# Fitting a minibinder to a basic patch on a helix-turn-helix protein

Arginine and lysine present a binder with two kinds of chemistry: charged tips that pair with acids, and hydrocarbon stems that can rest against nonpolar groups. At this site, on a helix-turn-helix domain-containing protein from Staphylococcaceae, they lay among tyrosine, glutamine and isoleucine side chains. The problem was where to offer charge and where to offer a hydrophobic surface.

Target sequence: MFLTVKETAELLRMSERQVYKLIQQNVIPHIKIKGKILVEREELLLSIKHKEDSDNAKNKTTTITD

Starting 92-residue minibinder: SEEELEGLSVEELIALARELVENSGLSKEILFMIMQTFNPYVEDHGKPKVPVTPGMSKKEMVDALVDYAEKSDTPAEELRFFVGVLIDYIND

The predicted pose of the binder on its target:
């Protein structure tokens, strides 16, 4: 399920500005289609879970597939 | 805060952006990074990028933003986003 940035911000309880900043930094998984940013919900939630589990480890990069 | 920015006119938001850029000690490199956050936002909303390059001065980048805002049909919302990003970086 793909979310807009607004929906992503609501899910994460963040401002849209912070979500755009994290997207610019390539911290959260996203795709761009004709300039529109979409975030795959399950991949986002997995990236958060893996980041939490690896606070003292650095080996997870989320890859988005079509 | 987001709420305080909602009360500002387009002209007030432009004046605030200029003041923050010139008087906060912000480098042109950081302003360029702010533009790199702003441009995905405007593209995500179906609008063209503000045309900025890494070699631009702070004044040139703000002038490009103002020119963009003058042509936009929703300049206040976009300027609030921009000023909000500025404030976030300055307070960081």
């Amino acid at each position: 399920m793909f979310l807009t940035v607004k929906e992503t911000a609501e899910l994460l309880r963040m401002s849209e500005r912070q979500v755009y900043k994290l997207i610019q930094q390539n911290v959260i998984p996203h795709i761009k289609i004709k300039g529109k940013i979409l975030v795959e919900r399950e991949e986002l939630l997995l990236s958060i879970k893996h980041k939490e589990d690896s606070d003292n480890a650095k080996n997870k990069t989320t890859t988005i597939t079509d | 805060s987001e709420e305080e920015l909602e009360g500002l006119s387009v002209e007030e938001l432009i004046a605030l952006a200029r003041e923050l850029v010139e008087n906060s000690g912000l480098s042109k490199e950081i302003l360029f990074m702010i533009m790199q956050t702003f441009n995905p936002y405007v593209e995500d909303h179906g609008k063209p990028k503000v045309p900025v390059t890494p070699g631009m001065s702070k004044k040139e980048m703000v002038d490009a933003l103002v020119d963009y805002a003058e042509k936009s049909d929703t300049p206040a919302e976009e300027l609030r986003f921009f000023v909000g990003v500025l404030i976030d970086y300055i307070n960081d």

All structures and binding outcomes described here came from computation, and none was measured.

The binder's helix 3 ran from the target's helical residues Y20, K21 and Q24 to a strand-and-loop region spanning K32 to I37. Helix 5 faced the target's R17, Y20 and K21, and helix 1 also reached R17. Each round made one replacement in the template, the best design up to that point.

## The acidic side chains and their neighbors

Round 1 made the replacement E43S in helix 3, where the glutamate had formed a salt bridge with the target's K32. Predicted affinity fell, and the variant had no reliable binding pose. Serine is short and neutral, so it probably could not stand in for an acid reaching toward lysine.

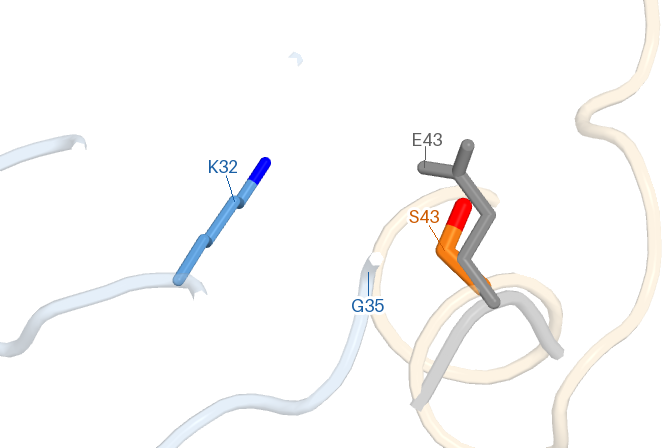
E43S near the target's K32 and G35, with the old side chain in gray, the new one in orange and target residues in blue. Each close-up shows one of several predicted models, with close polar atoms joined by dashes; the text goes by what most predictions agree on, which may be fewer bonds.

In round 2, D88Q changed a helix 5 aspartate that had paired with the target's R17. Predicted affinity decreased sharply, leaving the binder's placement uncertain. Glutamine can hydrogen-bond to arginine, but its extra length and lack of charge may have made it a poor substitute.

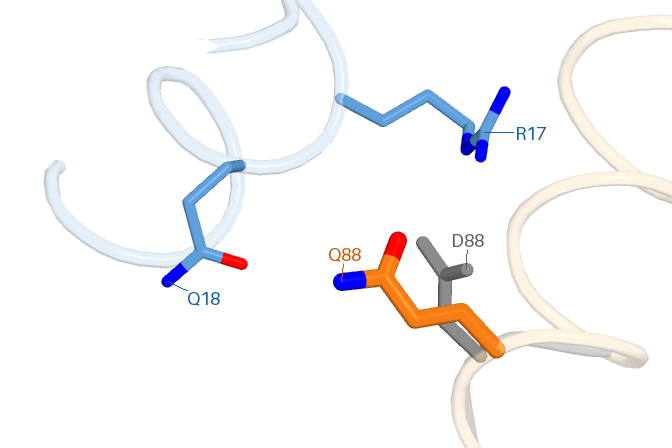
D88Q laid onto the template's pose, beside the target's R17 and Q18.

Round 3 tried D44N. The binder's D44 had hydrogen-bonded to the target's Y20, formed a salt bridge with K36 and lain against both residues and I37. Hydrogen bonds involving backbone atoms also tied it to the target's G35, K36 and I37. The variant scored below the template and gave no dependable pose. Asparagine is nearly the same shape as aspartate, which suggested that the charged carboxylate itself mattered.

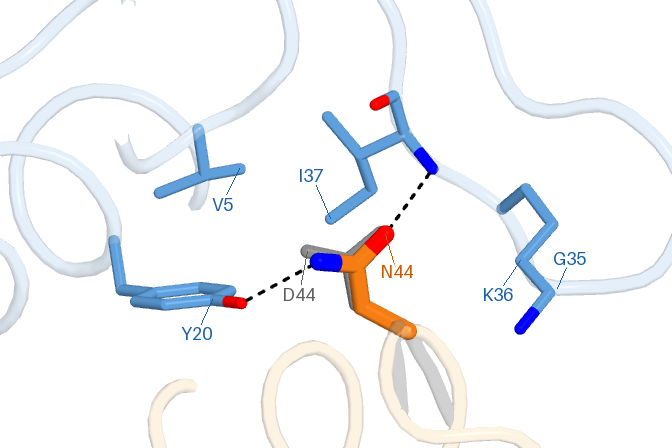
D44N among the target's V5, Y20, G35, K36 and I37.

The binder's Y41, which rested against the target's Y20, became glutamate in round 4 (Y41E). Predicted affinity fell steeply, and no clear arrangement of the complex emerged. Even on a basic target, an acid was apparently no match for the broad ring that had met this tyrosine.

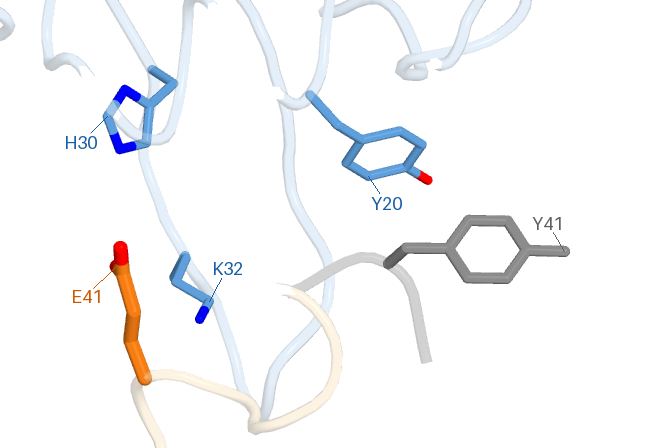
Y41E superimposed on the template's pose, with the target's Y20, H30 and K32.

Round 5 returned with D44Q to the aspartate that linked the target's Y20 and K36. This design scored far below the template and could not be placed reliably. Glutamine removed the charge and also lengthened the side chain, probably a poor fit for such closely spaced hydrogen bonds.

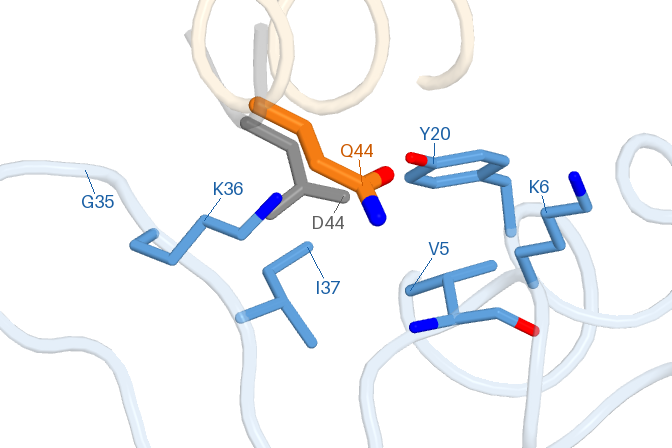
D44Q overlaid on the template's pose, near the target's V5, K6, Y20, G35, K36 and I37.

In round 6, G84E added an acid to helix 5, where glycine had only grazed the target's R17. A large decrease in predicted affinity followed, with no trustworthy pose. There may have been too little room for a side chain, though the contacts could not establish this.

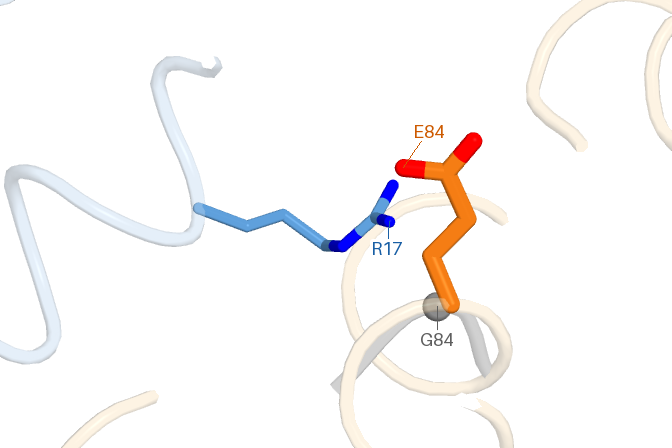
G84E laid onto the template's pose, next to the target's R17.

## Helix 3 opposite the target's Y20 and K21

Round 7 introduced T37E at a binder threonine that had nestled against the target's Y20 and K21. Predicted affinity decreased, and the binding geometry was unresolved. Although a lysine was close, this position may have faced mainly its hydrocarbon stem and the tyrosine ring, an uncomfortable setting for a carboxylate.

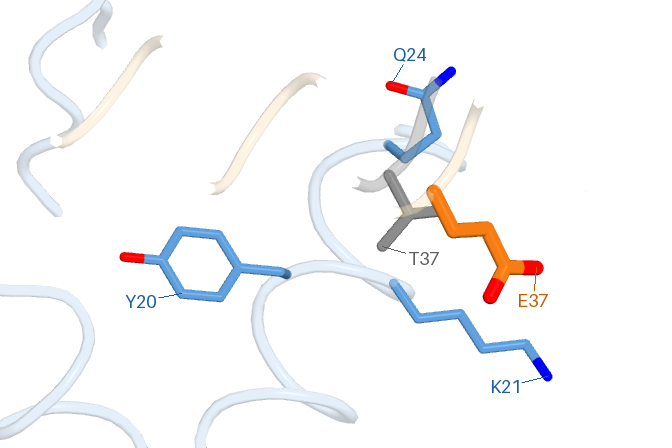
T37E beside the target's Y20, K21 and Q24.

Round 8 put isoleucine in place of the same threonine (T37I), again opposite the target's Y20 and K21. Predicted affinity rose, and this variant became the template. The isoleucine kept both contacts and also reached the target's Q24. It retained threonine's branched shape while trading the hydroxyl for more hydrocarbon, which probably covered this surface better.

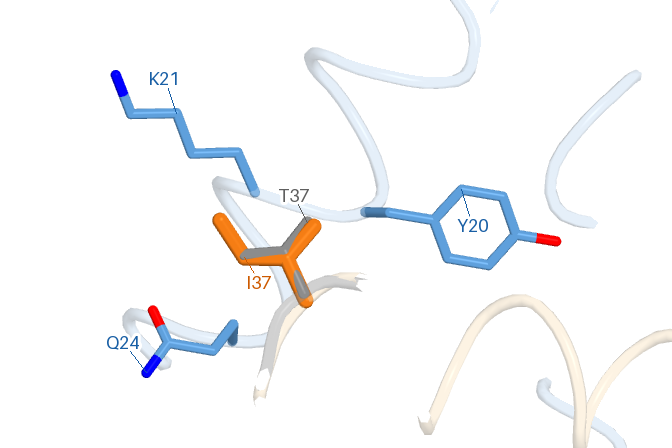
T37I with the target's Y20, K21 and Q24.

## Around the target's R17 and Y20

In round 9, E2R reversed the charge of a helix 1 glutamate that had formed a salt bridge with the target's R17. The variant scored far below the new template. With no credible pose to inspect, the cause remained open, and one result could not separate the loss of glutamate from the arrival of arginine.

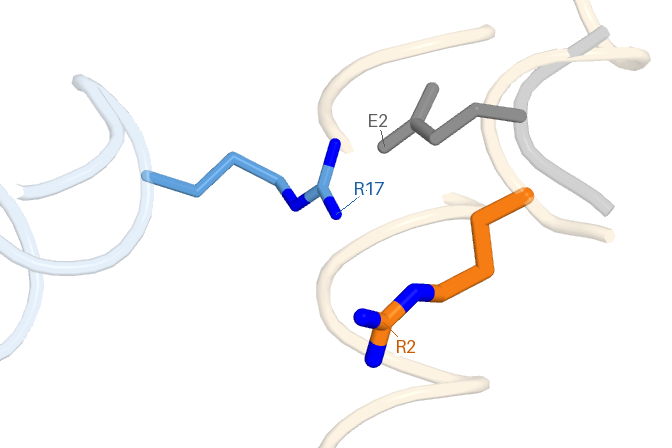
E2R superimposed on the template's pose, near the target's R17.

Round 10 tested D44T at the aspartate bonded to the target's Y20 and the stretch from G35 to I37. Predicted affinity dropped heavily, and the complex had no well-defined pose. A threonine hydroxyl presumably could not do the work of a carboxylate. Every substitute tried here had removed the charge, and each had lowered predicted affinity.

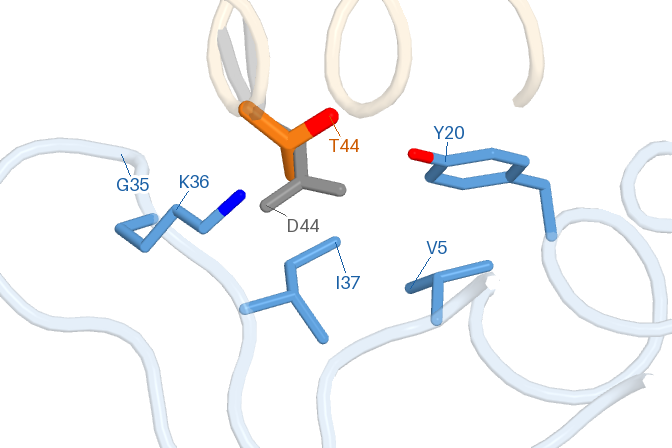
D44T laid onto the template's pose, among the target's V5, Y20, G35, K36 and I37.

Y41I, in round 11, offered a branched aliphatic group where the binder's ring had met the target's Y20. It scored well below the template, with its position on the target in doubt. Taken with Y41E, this suggested that hydrophobicity alone was insufficient and that tyrosine's shape or reach mattered.

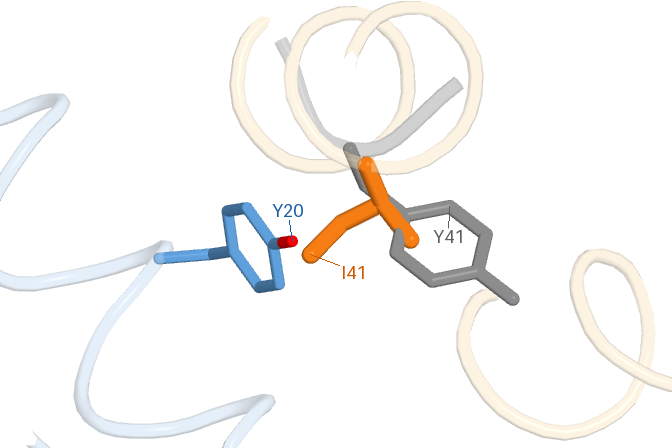
Y41I overlaid on the template's pose, beside the target's Y20.

Round 12 made H45T at a helix 3 histidine that had only brushed the target's Y20. Predicted affinity fell sharply, and no convincing pose was found. So faint a contact did not explain the loss. Threonine, which is less suited to helices, may have disturbed the binder near D44.

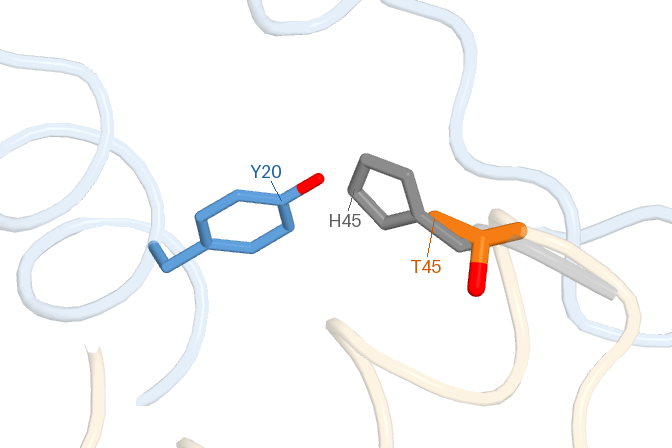
H45T laid onto the template's pose, with the target's Y20.

## Helix 3 along the target's strands

In round 13, E43R replaced the glutamate that paired with the target's K32 and, in this template, also touched G35. Predicted affinity decreased. The arginine still lay against G35, and the binder's M33 gained a contact with the target's Q24, but the salt bridge was gone. As with serine, losing that charge pair was a likely cause.

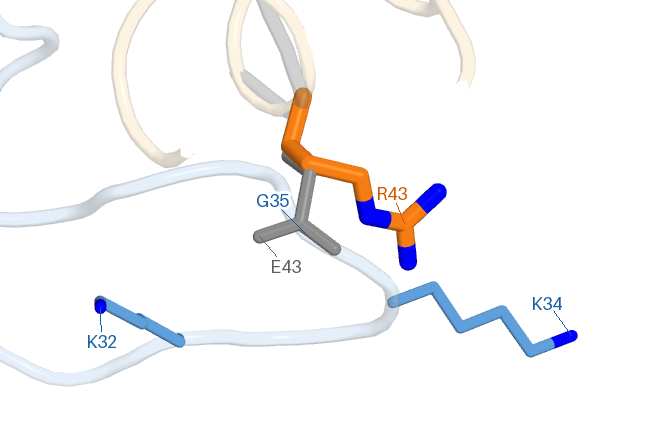
E43R near the target's K32, K34 and G35.

Round 14 brought P40L to the middle of helix 3, where proline had been only marginally in contact with the target's Y20, K32, G35 and I37. Predicted affinity increased greatly, and the variant became the template, carrying both T37I and P40L.

The leucine settled against the target's I23, Q24, K32 and I37. Nearby, the binder's Q36 went from simply touching the target's Q24 to hydrogen-bonding with it. Leucine probably filled a hydrophobic space that proline had left largely empty. Restoring the backbone NH that proline lacks may also have steadied the helix.

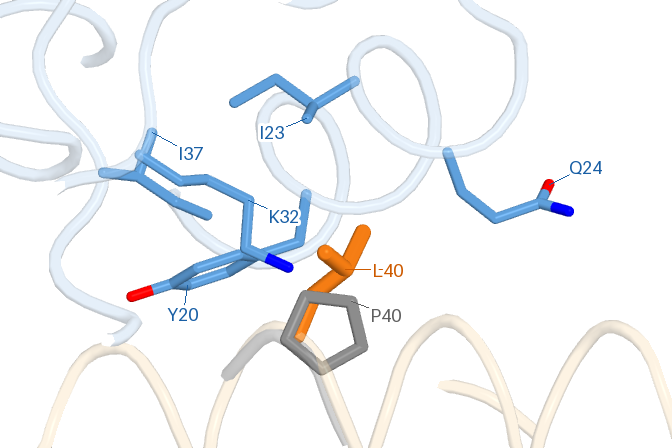
P40L among the target's Y20, I23, Q24, K32 and I37.

## Helices 5 and 1 beside the target's R17

F81Y, in round 15, added a hydroxyl to a helix 5 ring that had leaned on the target's R17 and Y20. Predicted affinity fell a long way, and the pose became unreliable. The hydroxyl may have been crowded, or buried without a hydrogen-bond partner.

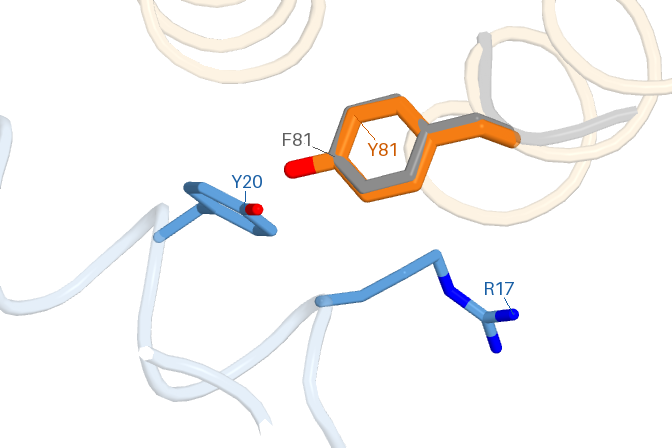
F81Y superimposed on the template's pose, with the target's R17 and Y20.

In round 16, V85T made a similarly sized but more polar side chain out of a valine that had rested on the target's R17. Predicted affinity was essentially unchanged, and the template kept its valine. Threonine made only slight contact with R17, suggesting that close packing here contributed little.

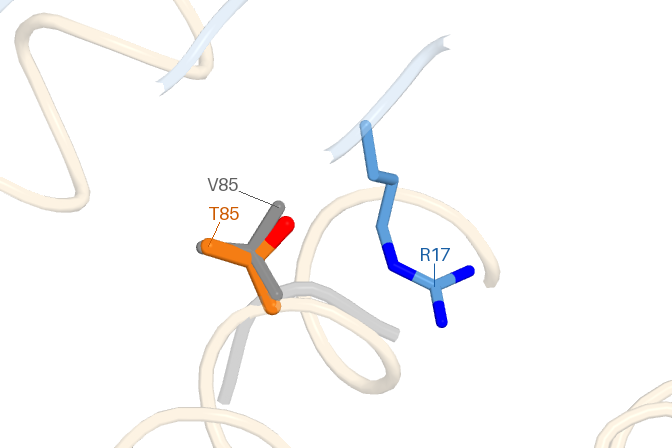
V85T beside the target's R17.

Round 17 placed lysine in helix 1 (E2K), removing the glutamate paired with the target's R17. The variant scored about level with the template and was not carried forward. The lysine hardly reached R17, so the salt bridge appeared dispensable in this design. Charge reversal alone therefore could not explain E2R. The difference might have come from arginine itself or from the template, which by now included P40L.

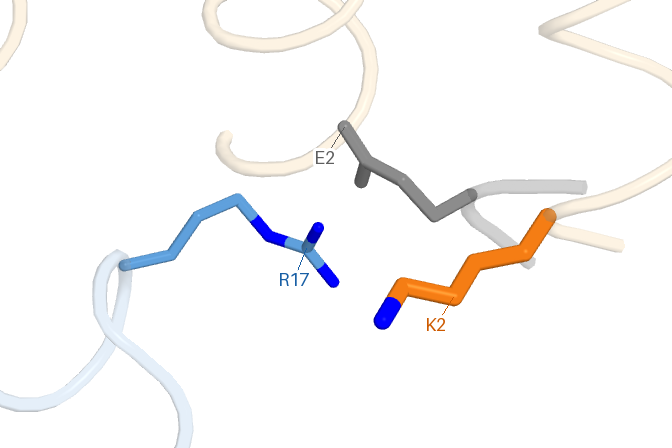
E2K near the target's R17.

## The target's G35 loop

Round 18 tried E43F, putting an aromatic ring where glutamate had paired with the target's K32 and touched G35. The design scored far below the template. Phenylalanine lay against the target's K32, G35, K36 and I37, but the salt bridge disappeared. The binder's D44 also lost its backbone hydrogen bond to G35 and its packing against K36. The ring probably gained surface at the expense of both the charge pair and its neighbor's fit.

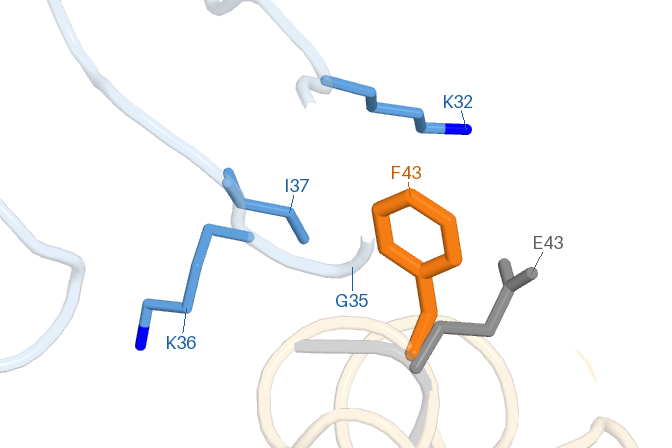
E43F against the target's K32, G35, K36 and I37.

## What the predictions favored for this target

The best design was the round 14 template, with T37I and P40L. Its predicted affinity was far above that of the starting binder, and its interface was modelled with confidence.

Final sequence: SEEELEGLSVEELIALARELVENSGLSKEILFMIMQIFNLYVEDHGKPKVPVTPGMSKKEMVDALVDYAEKSDTPAEELRFFVGVLIDYIND

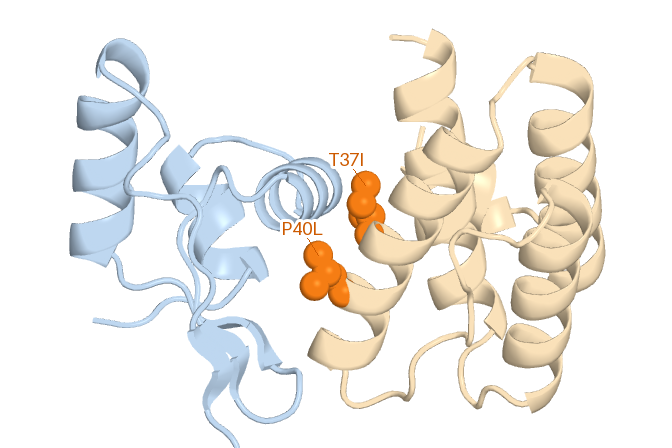
The final complex, with the target in pale blue, the binder in pale orange and the side chains changed from the start as orange spheres.

The predictions favored aliphatic side chains in the middle of helix 3: isoleucine at binder position 37 against the target's Y20, K21 and Q24, and leucine at 40 against the target's I23, Q24, K32 and I37. Around the target's Y20, they favored keeping the binder's Y41, H45 and F81.

Acids were preferred at specific places: the binder's D44 for the target's Y20, K36 and nearby backbone, E43 for K32, and D88 for R17. Binder positions 2 and 85 were more forgiving, accepting lysine and threonine respectively. The binder's Y89 and D92 met the target's K21 but were never varied.

The changes to avoid, by these predictions, were removing the acids at binder positions 43, 44 and 88, adding glutamate at 37, 41 or 84, and putting arginine at 2 or tyrosine at 81. Despite the target's positive charge, the predicted gains came from placing hydrocarbon against it while leaving the existing salt bridges intact.